Fitting a minibinder to the helical face of a Neisseriaceae outer membrane protein

The target, an outer membrane protein from the Neisseriaceae, posed a problem of mixed chemistry. Its helices presented leucine, phenylalanine and tyrosine side chains among arginines, glutamates and polar amides, so a binder had to cover nonpolar surface while accommodating the charges beside it. All structures here were computed, and so was every judgment of whether an edit raised, lowered or preserved binding.

Target sequence: MTHRLSQVLTSVLLLSGSLNAMAENMKFGYVNAARVYSESQTAQQIEQNLQKEFANQQQKINALQQENNQIREKLVSGSLKANDKQKLETKLVQNRMAVAKFLEDYNLRRNEEFAALQQNANAIVRRLAEQEHFDLIVQEAVFVRAQYDITERVIKLLDGR

The starting binder, 86 residues long: SEAERILRVIESAVANPPSPGFNPNIIKIMINVLEDPAFIAKLSDEQKELAKRLKSILKDQLKKTGNGKDASGLADLVYFAFRRAA

Structure prediction before any mutation:
């Protein structure tokens, strides 16, 4: 039995224990986290802002990768003096380190922005649960009827509508 | 090693789902690293298999981004694969 099936079974048992005490309708919600990240304008704006933030660095990195392609061609030719070969090998390594640094910096900034997005989405879900009296909102389920799916509402609220 | 560090940076970068508007030039930079024979030569057999999988993911992502079409479907696939593995 997988962790997801165990978690779903546990949630069902907890709900069934309360049904007699709650003779009225229970209010459930479902949020598809993958859709929140892939369909929100906020996530799209994060990607666009990162592109602007790193635009100059990206152009420099493209040039360094092109320079390394040329260096590799010269090194394969085998016609270089030992001193010239060593200088090119040093430059090749320096350029690879610059590419790695760029990718690390880009990835760090992207992770920070998407962590903030996740926190905002979680806060919106909590606010909806309190304001609209949801008894339970889940993120993982084997099956959910469309009437319980509040994913588009979460996306619209995340995007400021 | 330097090669292992770079490979893990690319792996981490792919782990977050791309969204509409993801910069395709970042994908191209990573593919260029993974297609460098000197870089690949420094990897273990297990790391070479990871690099091959990451390159395949990045190339599929680039095709969808380059067409200006729905990148959210690819993002959902990558998101589930890496989020579940973590």

In the starting model, the binder's first helix lay along the target's A100, L103 and E104. A loop then crossed the target's Y37 and R110, and the second helix met its F102, L103 and Y106. Just beyond, binder D36 formed salt bridges with target R72 and R96. Each round edited the best design so far, the incumbent, and was compared with it. Every edit below refers to the binder.

Round 1 introduced F22Q and R84L, which per the run appeared neutral for predicted binding. In the loop, F22 had rested against the target's E47 and R110, while glutamine kept only E47. Position 84, in the fourth helix, stayed off the interface. The aromatic ring seemed dispensable, and the starting design remained the incumbent.

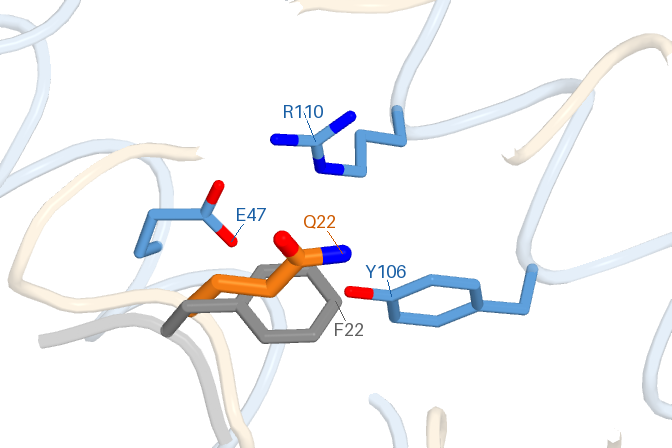
F22Q near target E47, Y106 and R110, with the old side chain in gray, the new one in orange and target residues in blue. Throughout, dashed lines are the polar contacts of just the one model drawn; a bond that most other predictions lack is treated as absent in the text.

In round 2, A38L was evaluated, and the computed call was favorable. The alanine, in the third helix, had only grazed the target's R96, whereas leucine lay against its R72. Arginine has a hydrocarbon stem beneath its charged tip, which plausibly suited the longer nonpolar side chain. The first helix also gained contacts with target V93 and M97, though some others were lost. A38L was carried forward.

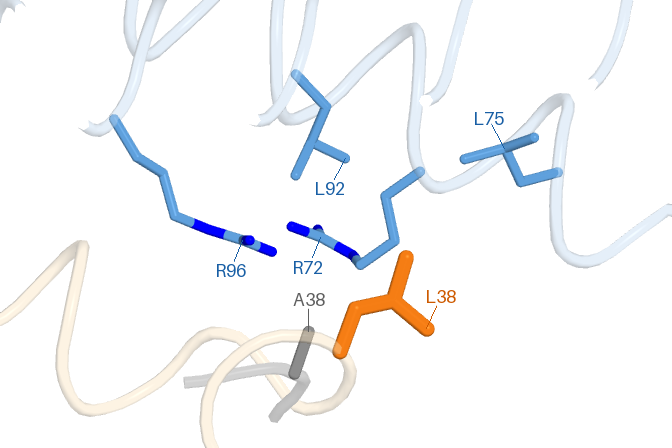
A38L with target R72, L75, L92 and R96.

Round 3 paired P20D with S72F, making predicted binding weaker. The loop proline had touched the target's S38, and aspartate found no lasting partner. Binder position 72, in the fourth helix, was out of contact before and after. Losing proline's rigidity may have unsettled the loop, but the edits were not tested apart, and both were dropped.

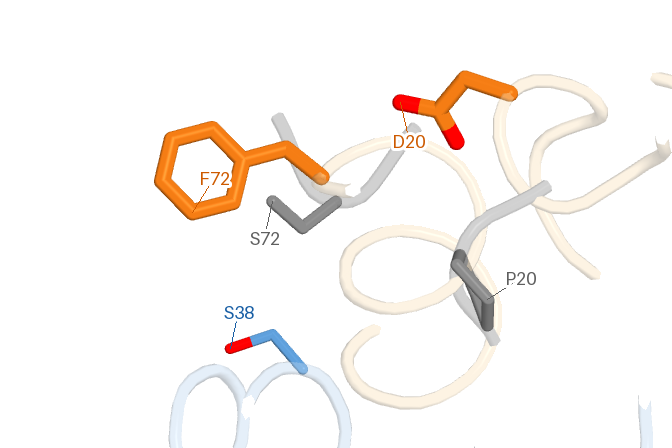
P20D and S72F, with the old binder laid onto the new pose and target S38 drawn.

Per the run, V9I in round 4 appeared to leave predicted binding unchanged. This first-helix valine had contacted the target's A100 and E104, and isoleucine also reached L103. Meanwhile binder I6 gained a contact, and R5 and S19 lost theirs with target M97 and F114. Either branched side chain seemed to fit, and the incumbent kept valine.

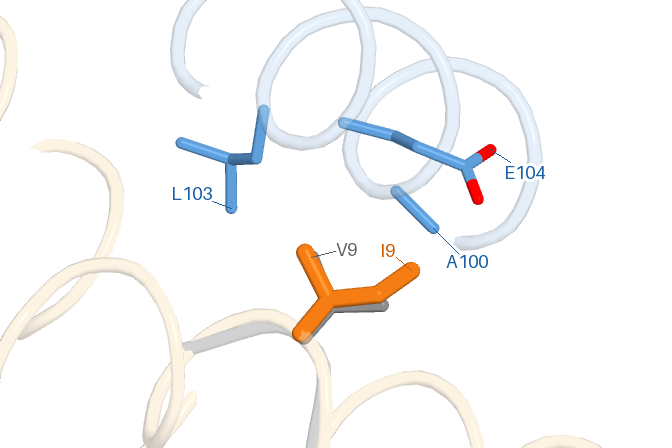
V9I with target A100, L103 and E104.

Round 5 evaluated I6D with M30I, and the computed call was strongly unfavorable. I6 had lain against the target's R96 and M97. Aspartate touched A100 instead, and the first helix lost its hold on target V93 and M97. A carboxylate is costly to remove from water, which could explain a poor fit against nonpolar surface. In the second helix, isoleucine retained M30's contact with target L103, though its branched shape may have added to the loss. Neither edit was kept.

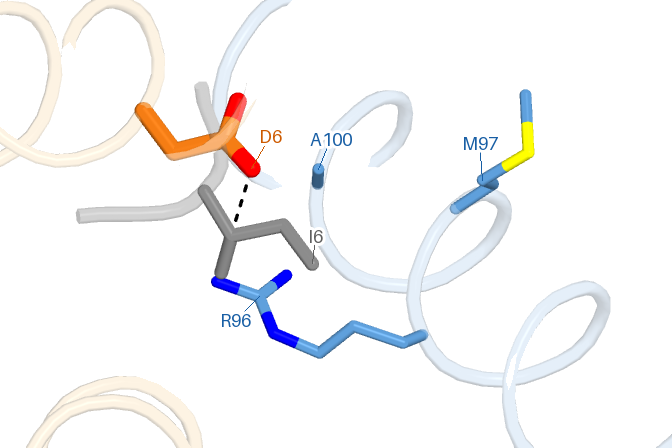
I6D with target R96, M97 and A100.

In round 6, I26A and D76E made predicted binding much weaker. I26, in the second helix, had nestled against the target's F102 and Y106, while alanine merely brushed Q58 and L103. The fourth-helix D76 had only a faint contact with target A34 to lose. Leaving the aromatic rings uncovered was the likelier cause, although it was not isolated. The incumbent stood.

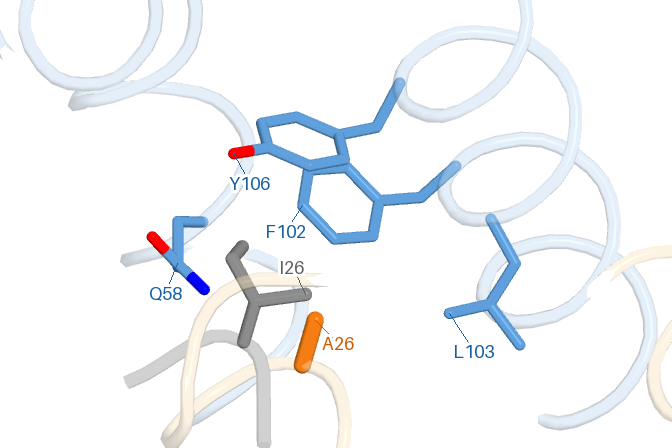
I26A with target Q58, F102, L103 and Y106.

Round 7 brought F22Y and M30F, which per the run appeared to compromise predicted binding severely. Tyrosine kept the contact with the target's R110, reached Y106 and hydrogen-bonded to N107. Phenylalanine at 30 still met target L103, while binder R5 and N23 lost contacts. These changes did not readily explain so large a drop. A rigid ring may have fitted poorly where flexible methionine had been, but that was conjecture. Both edits were discarded.

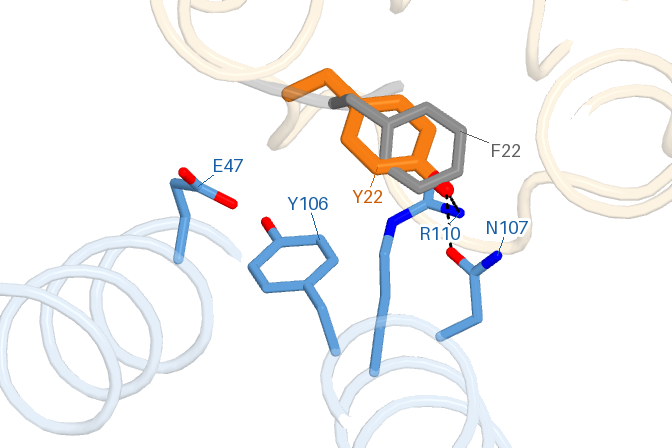
F22Y with target E47, Y106, N107 and R110.

I6L and F80K were evaluated in round 8, and the computed call was favorable. Leucine kept the target's R96 and exchanged M97 for V99 and A100, while binder E2 gained contact with R96 and binder R5 moved to A100. Leucine branches farther from the backbone than isoleucine, which may have seated the first helix better. Position 80, in the fourth helix, had no stable contact either way, though lysine could have affected the binder's own fold. The pair entered the incumbent together.

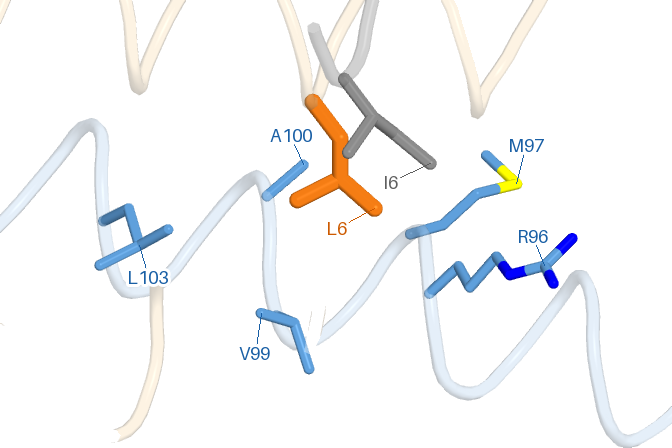
I6L with target R96, M97, V99, A100 and L103.

Round 9 tried N16S, which made predicted binding no different. The loop asparagine had been only marginally in contact with the target's N111, and serine hydrogen-bonded to it. An exposed hydrogen bond often just replaces one to water, which may be why nothing was gained. The edit was not retained.

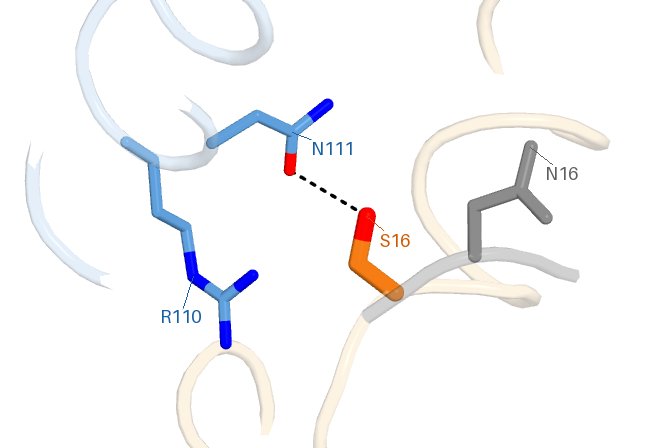
N16S with target R110 and N111.

Per the run, N16I and P17Q in round 10 appeared neutral for predicted binding. Both original loop residues had been at the fringe of contact. Isoleucine now lay against the target's N107 and N111, and glutamine met Y37 and made a backbone hydrogen bond to R110. Hydrogen bonds formed farther along the loop, but binder P20 left target Y37 and I29 left F102. Gains and losses may have cancelled, and the incumbent was unchanged.

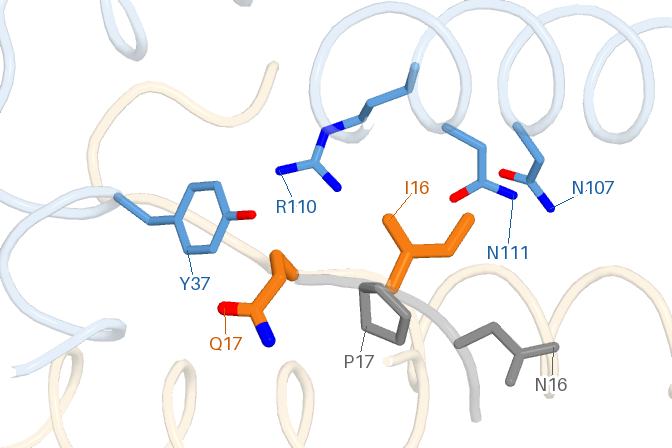
N16I and P17Q with target Y37, N107, R110 and N111.

Round 11 evaluated R5Q with I26L, and the computed call was neutral. Glutamine gave up the first-helix arginine's salt bridge to the target's E104 and its contact with A100, while the loop gained hydrogen bonds. Leucine preserved the contacts with target F102 and Y106. Set beside I26A, this suggested that position 26 needed nonpolar bulk more than one exact shape. Neither edit was adopted.

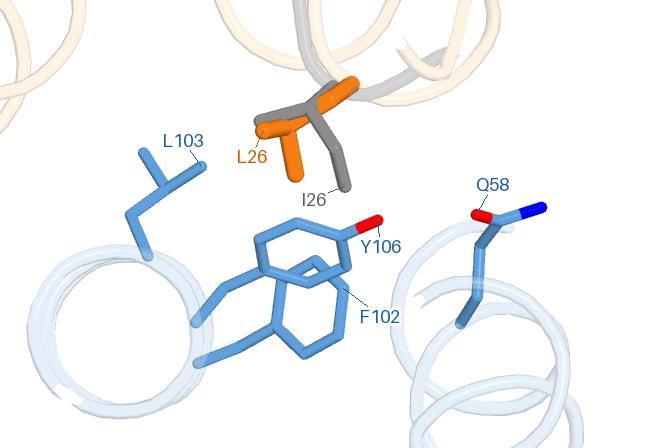
I26L with target Q58, F102, L103 and Y106.

In round 12, P17G and F39L left predicted binding about the same. Glycine, like proline, only skimmed the target's R110, though binder P18 now reached it. In the third helix, leucine took over F39's contact with target R96, so a ring appeared unnecessary there. The incumbent stayed.

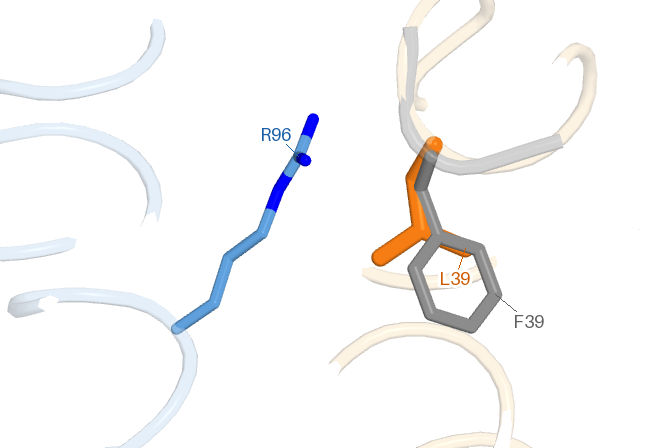
F39L with target R96.

Round 13 combined P17L and G21S, which per the run appeared not to shift predicted binding. Position 17 again had only a glancing contact with the target's R110. Serine lost the glycine's backbone hydrogen bond to R110 and touched target E47 instead. This stretch of loop seemed able to trade partners at little cost, and the edits were set aside.

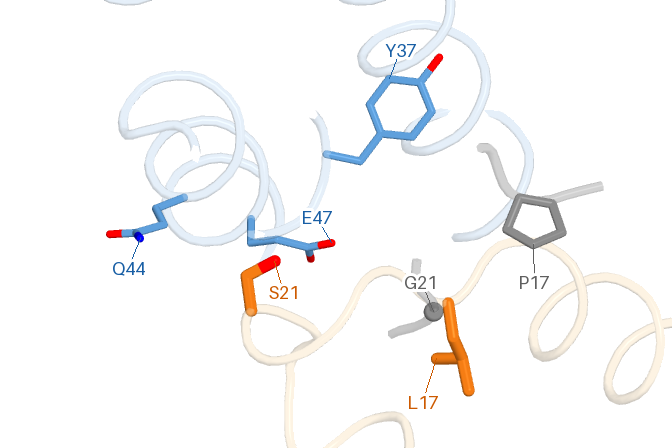
G21S and P17L, with the old binder laid onto the new pose and target Y37, Q44 and E47 drawn.

F22H and L38M were evaluated in round 14, and the computed call was neutral. Histidine kept the target's R110 but lost Y106 and N107, which F22 had contacted in this incumbent. Methionine retained the leucine's contacts with target R72 and L75 and extended to L92. Either long nonpolar side chain seemed to serve at 38, and the incumbent held.

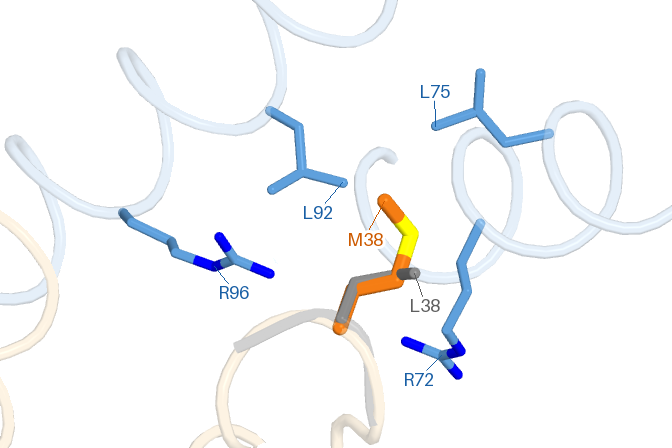
L38M with target R72, L75, L92 and R96.

Round 15 tested L6D, which made predicted binding weaker. Leucine had covered the target's R96, V99 and A100, whereas aspartate scarcely reached A100. Binder E2 also lost its salt bridge to R96, and R5 lost A100. Even with an arginine nearby, a short acid apparently could not replace nonpolar packing. This single edit supported the suspicion raised by I6D, and leucine stayed.

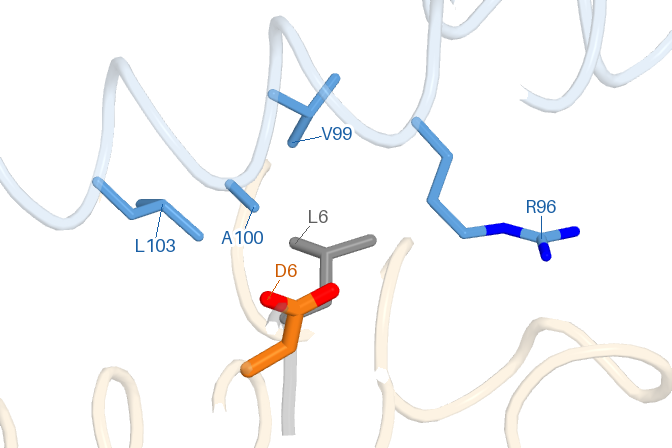
L6D with target R96, V99, A100 and L103.

Per the run, N25D and D36E in round 16 appeared neutral for predicted binding. In the second helix, aspartate turned N25's contact with the target's Q58 into a hydrogen bond. In the following loop, glutamate kept the salt bridge to target R96 but lost the one to R72, and binder L38 slipped off L75. The longer acid seemed tolerable in this pairing, but neither edit was taken up.

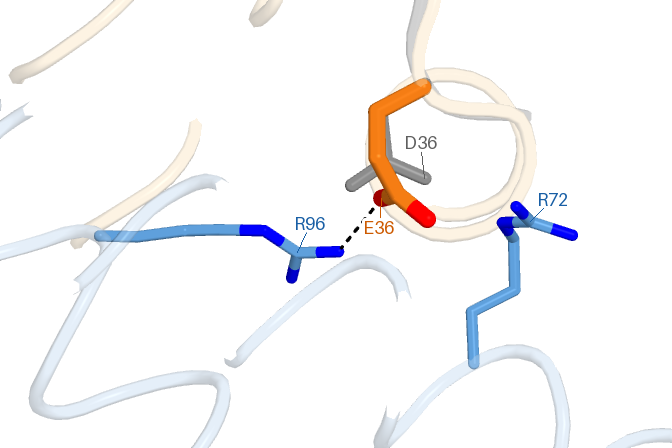
D36E with target R72 and R96.

Round 17 evaluated P18F with F22M, and the computed call was favorable. P18 had touched the target's Y37 and F114. Phenylalanine kept both, extended to A115 and Q118, and made a backbone hydrogen bond to R110. Methionine at 22 retained only R110, while binder N16 and N23 hydrogen-bonded to target N111 and E47. A larger ring covering this aromatic patch was the likelier source of the gain, though the edits were never separated. Both were carried forward.

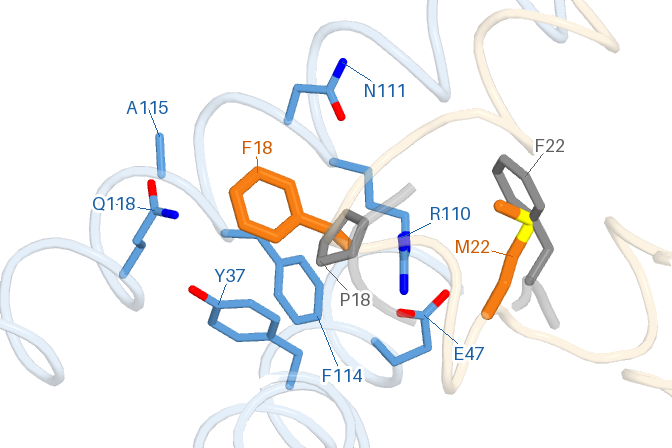
P18F and F22M with target Y37, E47, R110, N111, F114, A115 and Q118.

That design was the best overall. It carried I6L, P18F, F22M, A38L and F80K, was predicted to bind far better than the start, and had a confidently modelled interface.

Final sequence: SEAERLLRVIESAVANPFSPGMNPNIIKIMINVLEDPLFIAKLSDEQKELAKRLKSILKDQLKKTGNGKDASGLADLVYKAFRRAA

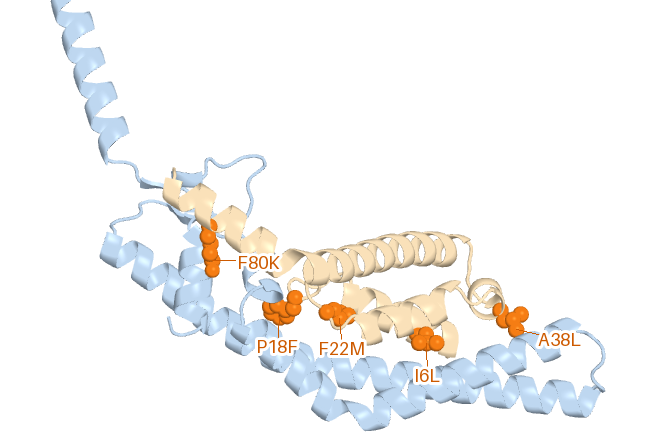
The final complex, with the target in pale blue, the binder in pale orange and side chains that differ from the start as orange spheres.

Taken together, the predictions favored nonpolar side chains spread along the target's helices. The best-supported were a long aliphatic residue at binder position 38, against target R72 and L75, and one at position 6, preferably leucine, against R96, V99 and A100. Paired edits also pointed to phenylalanine at 18 for target Y37 and F114, isoleucine or leucine at 26 for F102 and Y106, and methionine at 30 for L103. Around these, the final model retained I29 against target I61 and F102, and acids at binder positions 2 and 36 facing R96. Positions 16 and 17 were permissive, and extra hydrogen bonds alone brought no predicted gain. The predictions argued against aspartate at 6 and, less certainly, against shrinking 26 to alanine, replacing M30 with a branched or aromatic residue, or exchanging P20 for an acid.